# A nanobody loop against a PqqD family protein

The target, a PqqD family protein from unclassified Candidatus Omnitrophota: MVTSGFWNRVYRKNSNFIAREIAGEIIIVPIKREAQELSAIYNLSNEVAVRIWKLINGKRTLSEIKEKILQEFDVKEQQLKKDLREFIADLEKVGAVKKK

The starting nanobody: DVQLVESGGGLVQAGGSLGLSCAASGTTSKTFTMGWYRQAPGKQREMVATSSSGGRTNYADSAKGRFTISRDNAKNTVYLQMNSLKPEDTAVYYCNYQAKRPFGGTLTYWGQGTQVTVSS

Predicted structure:
């Protein structure tokens, strides 16, 4: 797959959301002001999703996150690419991350 | 993005009936569950009834025998028929949509809620 603009994107966590880690899962919820609209709540129950969330820091590109996941987990790259696109799209759609 | 539009709430006498509906739009998942939760003042939000995309239903004990959840897959709409209503059923009723996402994730959306008030 040729490199696209997507893989060079950098995302940061939205400070209007809080993430709490409980028993190896992460629950992402809006802070009070955002919660008045009762927007989406995202539960991350998978170790790969938890690791991706922790790697999002406003500095790493999505390509760098993908490569770290490939180094740390036994996953197929083509499946990871597809899943990471959907995961980032979901996080952005609910407002939990923003493109830098 | 998923949008939930609820309708059907209102004021009813004890022993009466109400039907709620919730239409979902913008859904992209093949595996999802829709349902109804309620929250009375000062209480935590609780499940009332759920219906999965595969057709499974679940009811809270307080709803069994009185409430029926159904769905129209063509309209992406879930219904809650509430019969033999009691004052303790008074609450804001919320539509809920839960979708399975990659990496075992769960994405949850809530409606704005519709008030159900059962007078004695």
């Amino acid at each position: 797959m040729v490199t696209s603009g997507f893989w060079n994107r950098v995302y940061r966590k939205n400070s209007n959301f809080i993430a709490r880690e409980i028993a190896g899962e992460i629950i992402i919820v809006p802070i009070k002001r955002e919660a008045q609209e009762l927007s989406a709540i995202y539960n991350l129950s998978n170790e790969v999703a938890v690791r991706i969330w922790k790697l999002i820091n406003g500095k790493r590109t999505l390509s760098e996150i993908k490569e770290k996941i490939l180094q740390e987990f036994d996953v197929k790259e083509q499946q990871l690419k597809k899943d990471l696109r959907e995961f980032i799209a979901d996080l952005e759609k609910v407002g939990a991350v923003k493109k830098k | 993005d998923v949008q939930l539009v609820e309708s059907g709430g209102g004021l009813v006498q004890a022993g009466g009936s109400l039907g709620l509906s919730c239409a979902a739009s913008g859904t992209t998942s093949k595996t999802f569950t829709m349902g109804w939760y309620r929250q009375a003042p000062g209480k935590q939000r609780e499940m009332v009834a759920t219906s999965s995309s595969g057709g499974r239903t679940n009811y809270a004990d307080s709803a069994k025998g009185r409430f029926t959840i159904s769905r129209d897959n063509a309209k992406n709409t879930v219904y809650l028929q509430m019969n033999s209503l009691k004052p303790e059923d008074t609450a804001v009723y919320y539509c809920n949509y839960q979708a399975k996402r990659p990496f075992g994730g769960t994405l949850t959306y809530w409606g704005q809620g519709t008030q159900v008030t059962v007078s004695s």

The site has a strand, target Ala40 to Leu44, and a helical region that includes hydrophobic Val48, Ile52 and Phe87 and acidic Asp83, Glu86 and Asp90. The nanobody's CDR3 loop pairs with the strand and reaches across to the helices. Numbering is sequential along each chain, with no antibody scheme, and every residue numbered above 100 is the binder's.

All structures and binding effects here are computed, and none is measured. Each trial is compared with the template, the best design up to that point.

## The leucine beside the strand

Trial 1 puts tryptophan in place of the binder's Leu107, which rests against target Tyr42 and Val94. In this template, the substitution seems unfavorable to predicted binding. The variant has no reliable bound pose, so there are no new contacts to explain the loss.

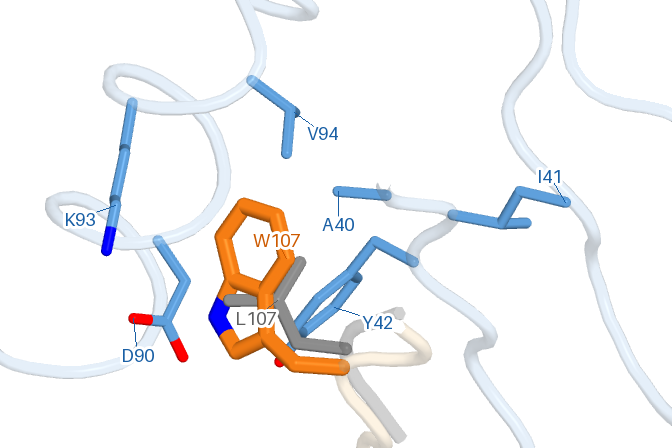
Tryptophan in place of Leu107 near target Tyr42 and Val94, with the old side chain gray, the new one orange and target residues blue. The close-ups each come from a single predicted structure, whose polar contacts are dashed; only those that persist from model to model count as bonds in the text.

Trial 2 puts phenylalanine in place of the same leucine. Bearing this substitution, the binder is predicted to bind less strongly. Again its placement is uncertain. Both replacements are hydrophobic, so that property alone appears insufficient in this version of the loop.

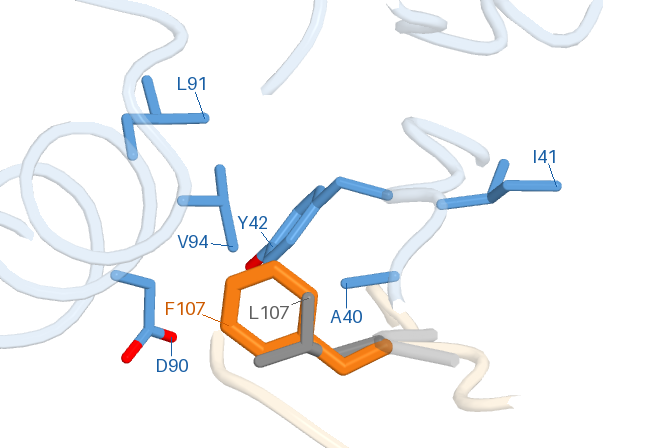
Phenylalanine in place of Leu107, near target Tyr42 and Val94.

## The loop tip and its neighbors

Trial 3 puts asparagine in place of Phe103 and methionine in place of Thr106. The phenylalanine nestles among target Asn46, Val48, Ala49, Ile52, Leu80, Asp83, Leu84 and Phe87, while the threonine pairs backbone to backbone with target Asn43. The modelled hold on the target is looser, and no dependable pose emerges. A small polar amide would fill that largely hydrophobic pocket poorly, though methionine may also contribute.

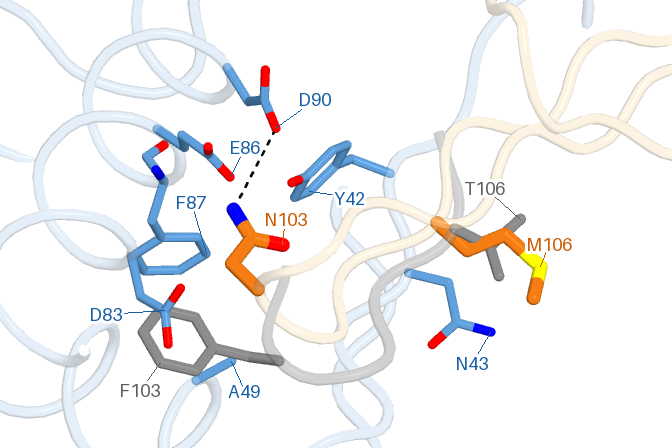
Asparagine at 103 and methionine at 106, with target Asn43, Ala49 and Phe87.

Trial 4 puts asparagine in place of Pro102, proline in place of Leu107 and phenylalanine in place of Tyr109. Pro102 lies against target Asp83 and Glu86, Leu107 against Tyr42 and Val94, and Tyr109 against Ala40. Together they render the binder less sticky in the prediction, with its position unresolved. Proline restricts the backbone and could distort the strand pairing on either side of 107, but no substitution is isolated.

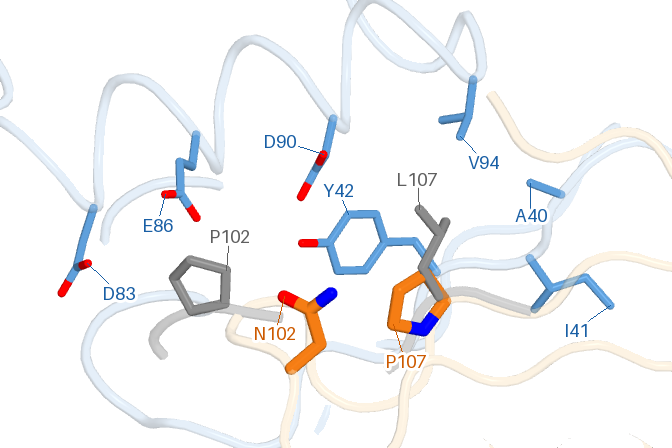
Asparagine at 102 and proline at 107, overlaid on the template's pose near target Tyr42 and Glu86.

Trial 5 puts glutamine in place of the pocket residue Phe103, phenylalanine in place of Leu107, and lysine in place of Gly105, which grazes target Tyr42 and Asn43. Judged against the template, the set confers diminished predicted binding. No trustworthy pose results. Phe107 is already unfavorable alone, and a polar group in the pocket may add to the cost.

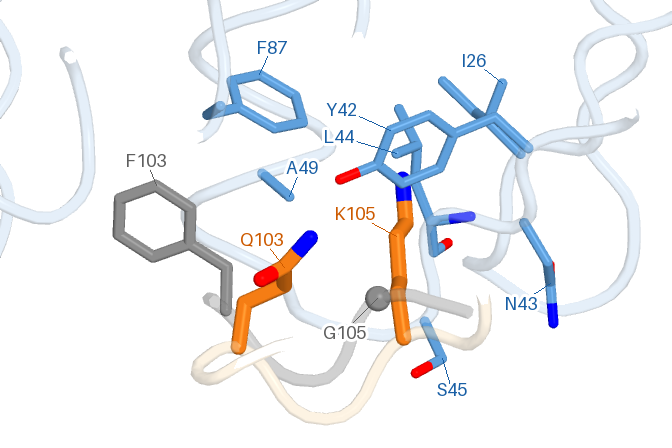
Glutamine at 103 and lysine at 105, overlaid on the template's pose near target Tyr42 and Phe87.

Trial 6 puts lysine in place of Arg101, aspartate in place of Gly104 and serine in place of Thr108. The arginine leans on target Tyr42 and forms salt bridges with Glu86 and Asp90. The backbones of 104 and 108 hydrogen-bond to target Ser45 and Ile41, respectively. The combination seems inconsequential for predicted binding, and the template stays. All these contacts persist, plausibly because lysine keeps the positive charge and backbone bonds need no particular side chain.

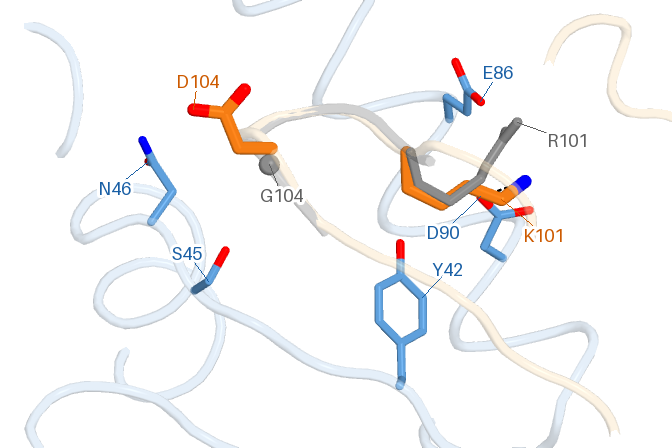
Lysine at 101 and aspartate at 104, with target Ser45, Glu86 and Asp90.

Trial 7 puts serine in place of Phe103, the ring between the target's helices. With this substitution alone, the binder is expected to bind less strongly. It cannot be placed with confidence. Serine would leave most of the pocket empty, suggesting that the ring anchors the loop.

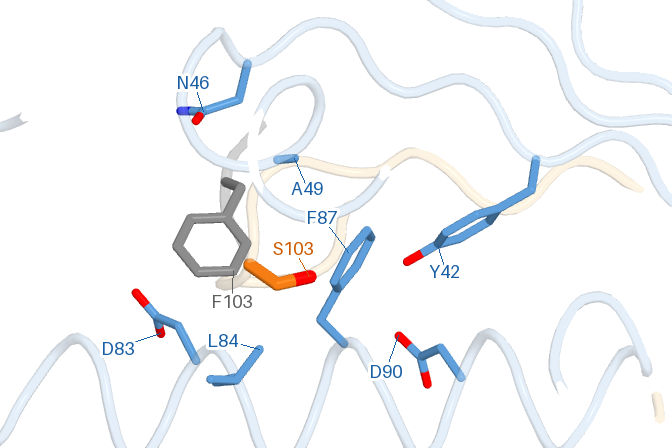
Serine in place of Phe103, with target Ala49, Leu84 and Phe87.

Trial 8 puts valine in place of Pro102, beside target Asp83 and Glu86, and isoleucine in place of Thr106, opposite target Asn43. The computed hold is far tighter, and this design becomes the template.

Val102 keeps proline's contacts and adds target Phe87, while Ile106 keeps the backbone pairing. Elsewhere, Arg101 leaves target Tyr42, and Phe103 loses target Leu80 and Leu84. Valine may extend the hydrophobic packing, and both new residues branch at the beta carbon, which suits an extended backbone. Neither can be credited separately.

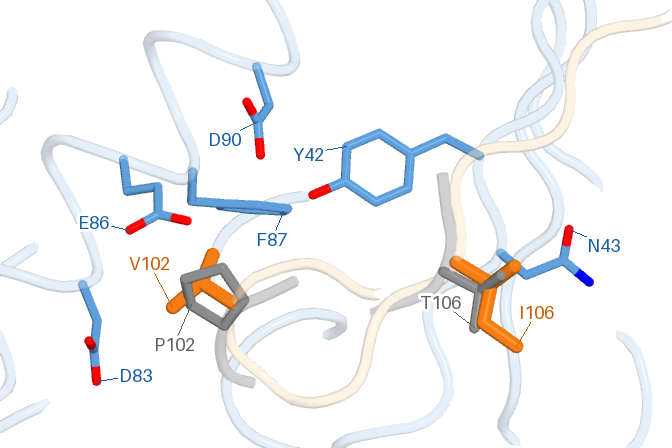
Valine at 102 and isoleucine at 106, with target Asn43, Asp83, Glu86 and Phe87.

## The acidic rim and the strand pairing

Trial 9 puts glutamate in place of Phe103 in the pocket, aspartate in place of Gly105 near target Asn43, and isoleucine in place of Leu107 on target Tyr42 and Val94. These render the modelled binder far less sticky, without a credible pose. Burying a carboxylate near target Asp83 would be costly, although the other substitutions may share responsibility.

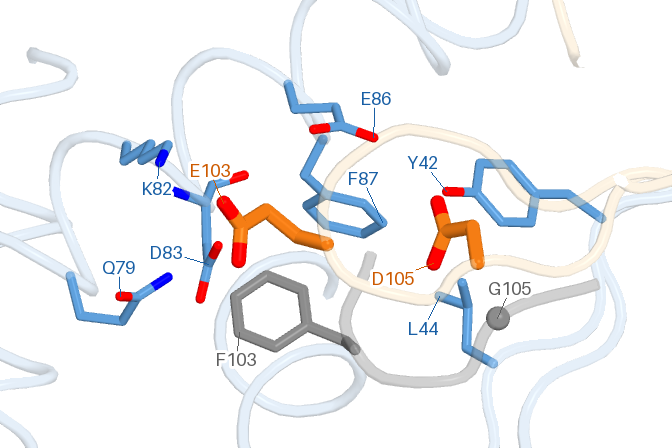
Glutamate at 103 and aspartate at 105, overlaid on the template's pose near target Tyr42, Asp83 and Phe87.

Trial 10 puts threonine in place of Val102, valine in place of Ile106 and serine in place of Thr108. Val102 touches target Asp83, Glu86 and Phe87, and the other two pair with the strand. Relative to the template, the trio confers greatly diminished predicted binding.

Yet the packing and pairing survive. Thr102 adds hydrogen bonds to target Asp83 and Glu86, and Arg101 and Phe103 gain contacts too. The contacts do not explain the loss, although each substitution removes some hydrophobic surface. Extra hydrogen bonds need not help, since their partners must first give up bonds to water.

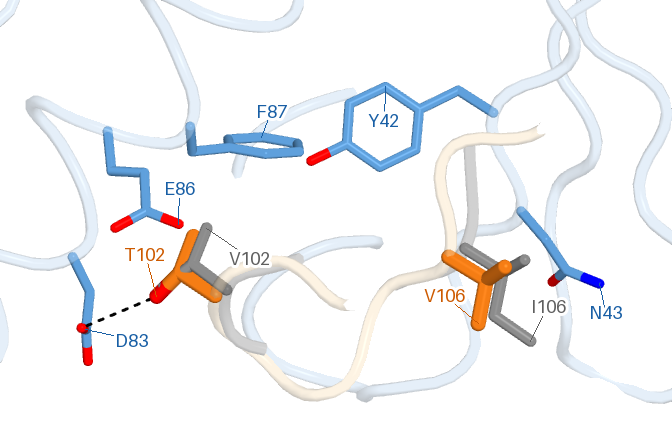
Threonine at 102 and valine at 106, with target Asn43, Asp83 and Glu86.

Trial 11 puts aspartate in place of the binder's Gly26, a CDR1 residue that brushes target Lys93, and glutamate in place of Leu107, on target Tyr42 and Val94. The pair seems strongly unfavorable to predicted binding. The pose is uncertain. Glutamate would bring negative charge to a hydrophobic patch near target Asp90, but its effect cannot be separated from the CDR1 substitution.

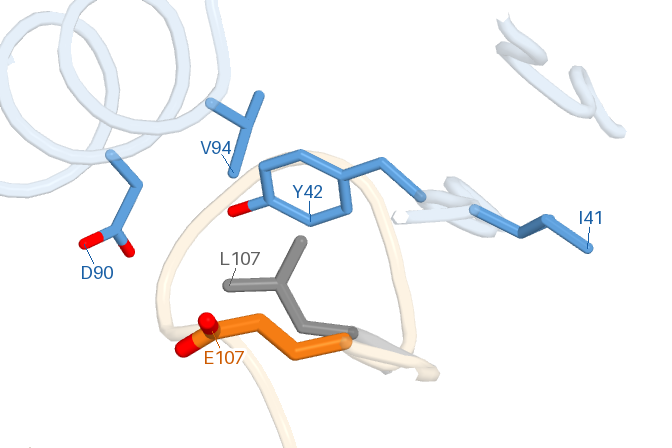
Glutamate in place of Leu107, overlaid on the template's pose near target Tyr42, Asp90 and Val94.

Trial 12 puts valine in place of Leu107 and phenylalanine in place of Thr108, whose backbone pairs with target Ile41. Bearing both, the binder is predicted to bind far less strongly. No reliable arrangement is found. Valine may be too short to span leucine's patch, or the ring at 108 may disturb the pairing.

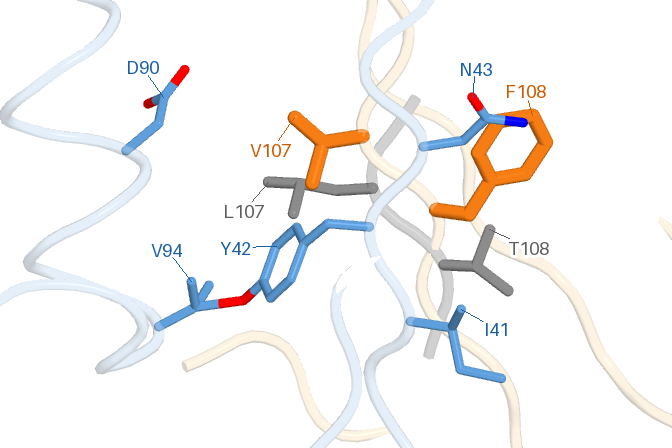
Valine at 107 and phenylalanine at 108, with target Ile41, Tyr42 and Val94.

## The turn and the patch around target Tyr42

Trial 13 puts aspartate in place of Gly104, which in this template only skims target Ser45. The predicted hold is tighter, and Asp104 is carried into the template. It makes the same marginal contact, so the contacts offer no explanation. Aspartate is common in turns and may help the loop keep its shape.

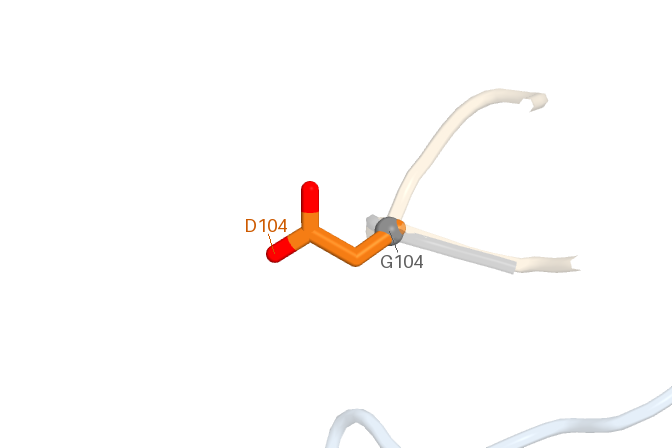
Aspartate in place of Gly104, with no target residue near enough to be drawn.

Trial 14 puts lysine in place of Arg101, salt-bridged to target Glu86 and Asp90, and tryptophan in place of Leu107, on target Tyr42 and Val94. They leave the modelled binder about as sticky as before, and the template stays.

Lys101 bridges only to Asp90. Trp107 gives up Val94 but covers target Tyr42, Leu44, Asp90 and Leu91. Tyr109 reaches target Tyr42, and framework Trp110 packs against target Ser39 and pairs with its backbone. These gains and losses may cancel. The contrast with trial 1 suggests that tryptophan's fit depends on the rest of the loop.

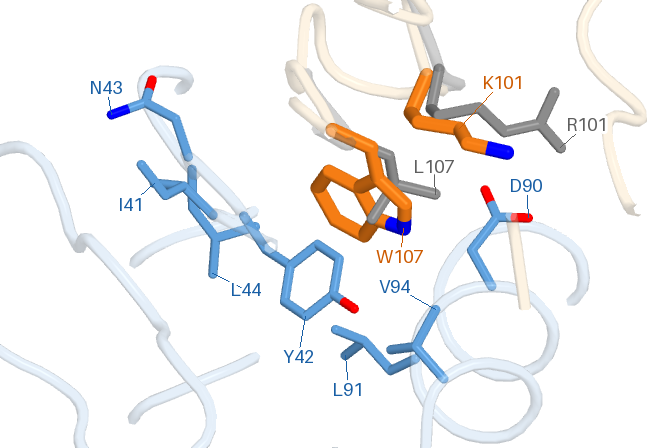
Tryptophan at 107 and lysine at 101, with target Tyr42, Leu44, Asp90 and Leu91.

Trial 15 puts tyrosine in place of Val102, beside target Asp83, Glu86 and Phe87, and glutamine in place of Leu107. Against the template, they confer much weaker predicted binding, and the pose is unresolved. Tyrosine may crowd the helix, while glutamine would be a polar cover for leucine's hydrophobic patch. Either could account for the result.

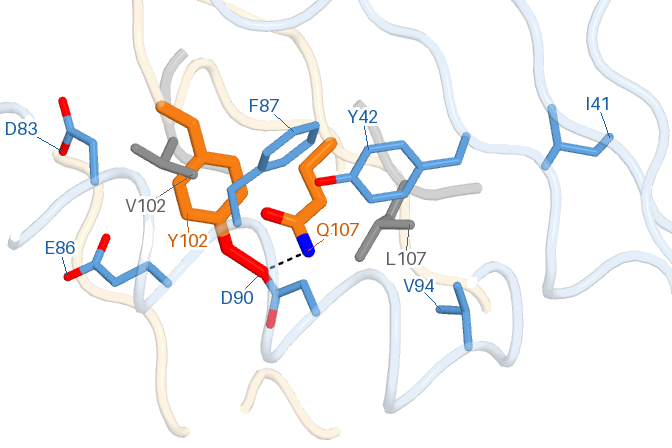
Tyrosine at 102 and glutamine at 107, with target Tyr42, Glu86 and Phe87.

## The pocket and the strand's flanks

Trial 16 puts arginine in place of Phe103, which contacts target Asn46, Val48, Ala49, Ile52, Asp83 and Phe87. The substitution seems highly unfavorable to predicted binding. No convincing pose appears. Despite the acids nearby, the pocket's hydrophobic lining probably cannot repay the cost of burying a charge.

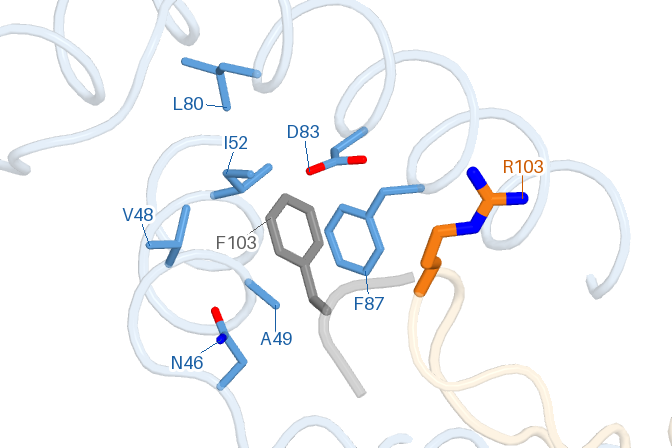
Arginine in place of Phe103, overlaid on the template's pose near target Val48, Asp83 and Phe87.

Trial 17 puts leucine in place of Phe103 in that pocket and glycine in place of Tyr109, which rests on target Ala40. So substituted, the binder is expected to bind far less strongly. Its placement is doubtful. Leucine lacks the ring's broad face, but glycine also removes packing and loosens the strand, so leucine cannot be judged alone.

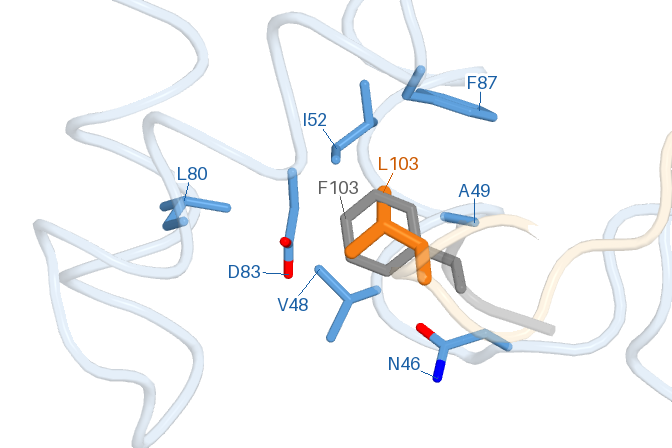
Leucine in place of Phe103, with target Val48, Ile52 and Phe87.

Trial 18 puts serine in place of Gly105, in faint contact with target Tyr42 and Asn43, and phenylalanine in place of Tyr109, on target Ala40. The computed hold is looser. Ser105 packs against and hydrogen-bonds to target Tyr42, while Phe109 keeps Ala40 and adds target Val94. These added contacts leave the decline unexplained.

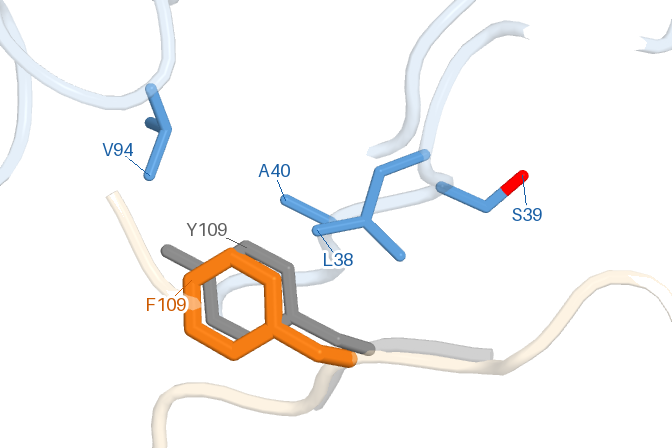
Phenylalanine in place of Tyr109, with target Ala40 and Val94.

Trial 19 puts lysine in place of the salt-bridging Arg101, alanine in place of Gly105 near target Asn43, and tryptophan in place of Leu107 on target Tyr42 and Val94. They render the binder stickier in the prediction, and all three join the template.

Lys101 now barely reaches target Asp90, and Ala105 only brushes target Asn43 and Leu44. Trp107, Tyr109 and the backbone of Trp110 gain the same partners as in trial 14. Alanine is the sole difference from that variant, so it accounts for the gain in this setting. With so little contact, it may act by restraining the loop more than glycine does.

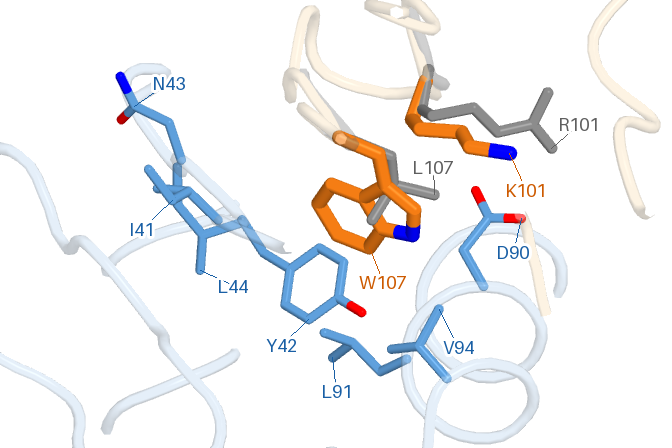
Tryptophan at 107 and lysine at 101, with target Tyr42, Leu44, Asp90 and Leu91.

## What the target wants

The best design overall comes from trial 19 and carries Lys101, Val102, Asp104, Ala105, Ile106 and Trp107. Its modelled interface is confident, and its predicted binding is far better than the starting nanobody's.

Its sequence: DVQLVESGGGLVQAGGSLGLSCAASGTTSKTFTMGWYRQAPGKQREMVATSSSGGRTNYADSAKGRFTISRDNAKNTVYLQMNSLKPEDTAVYYCNYQAKKVFDAIWTYWGQGTQVTVSS

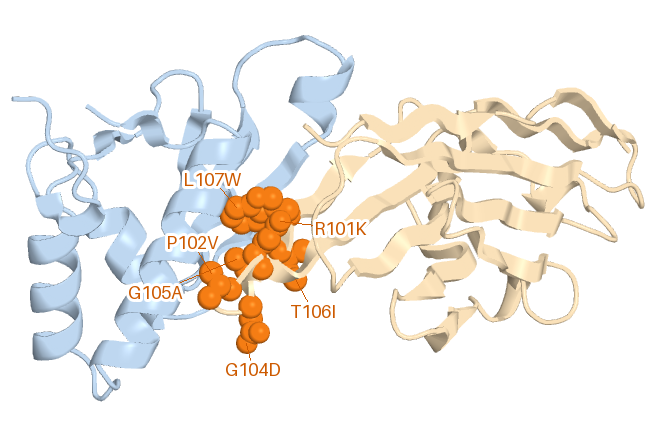
The whole final complex, target pale blue and binder pale orange, with side chains that differ from the start as orange spheres.

The predictions favor a hydrophobic anchor between the target's helices, joined to a strand that pairs with the target's own. The anchor is Phe103, with compact, nonpolar Val102 beside it on target Phe87. Binder positions 106, 108 and 110 pair through their backbones with target Asn43, Ile41 and Ser39. Isoleucine at 106, favored together with Val102, and threonine at 108 are beta-branched residues suited to that role.

Between these pairings, position 107 takes leucine or, in the remodelled loop, tryptophan, and Tyr109 covers target Ala40 and Tyr42. In the turn, the predictions favor aspartate at 104 and, alongside Lys101 and Trp107, alanine at 105. The salt bridges from 101 appear dispensable in that setting.

The predictions argue against polar or charged side chains at 103 and, less directly, at 107. They also give no reason to pursue extra hydrogen bonds at 102 or 105, where the variants that gain them are predicted to bind less well.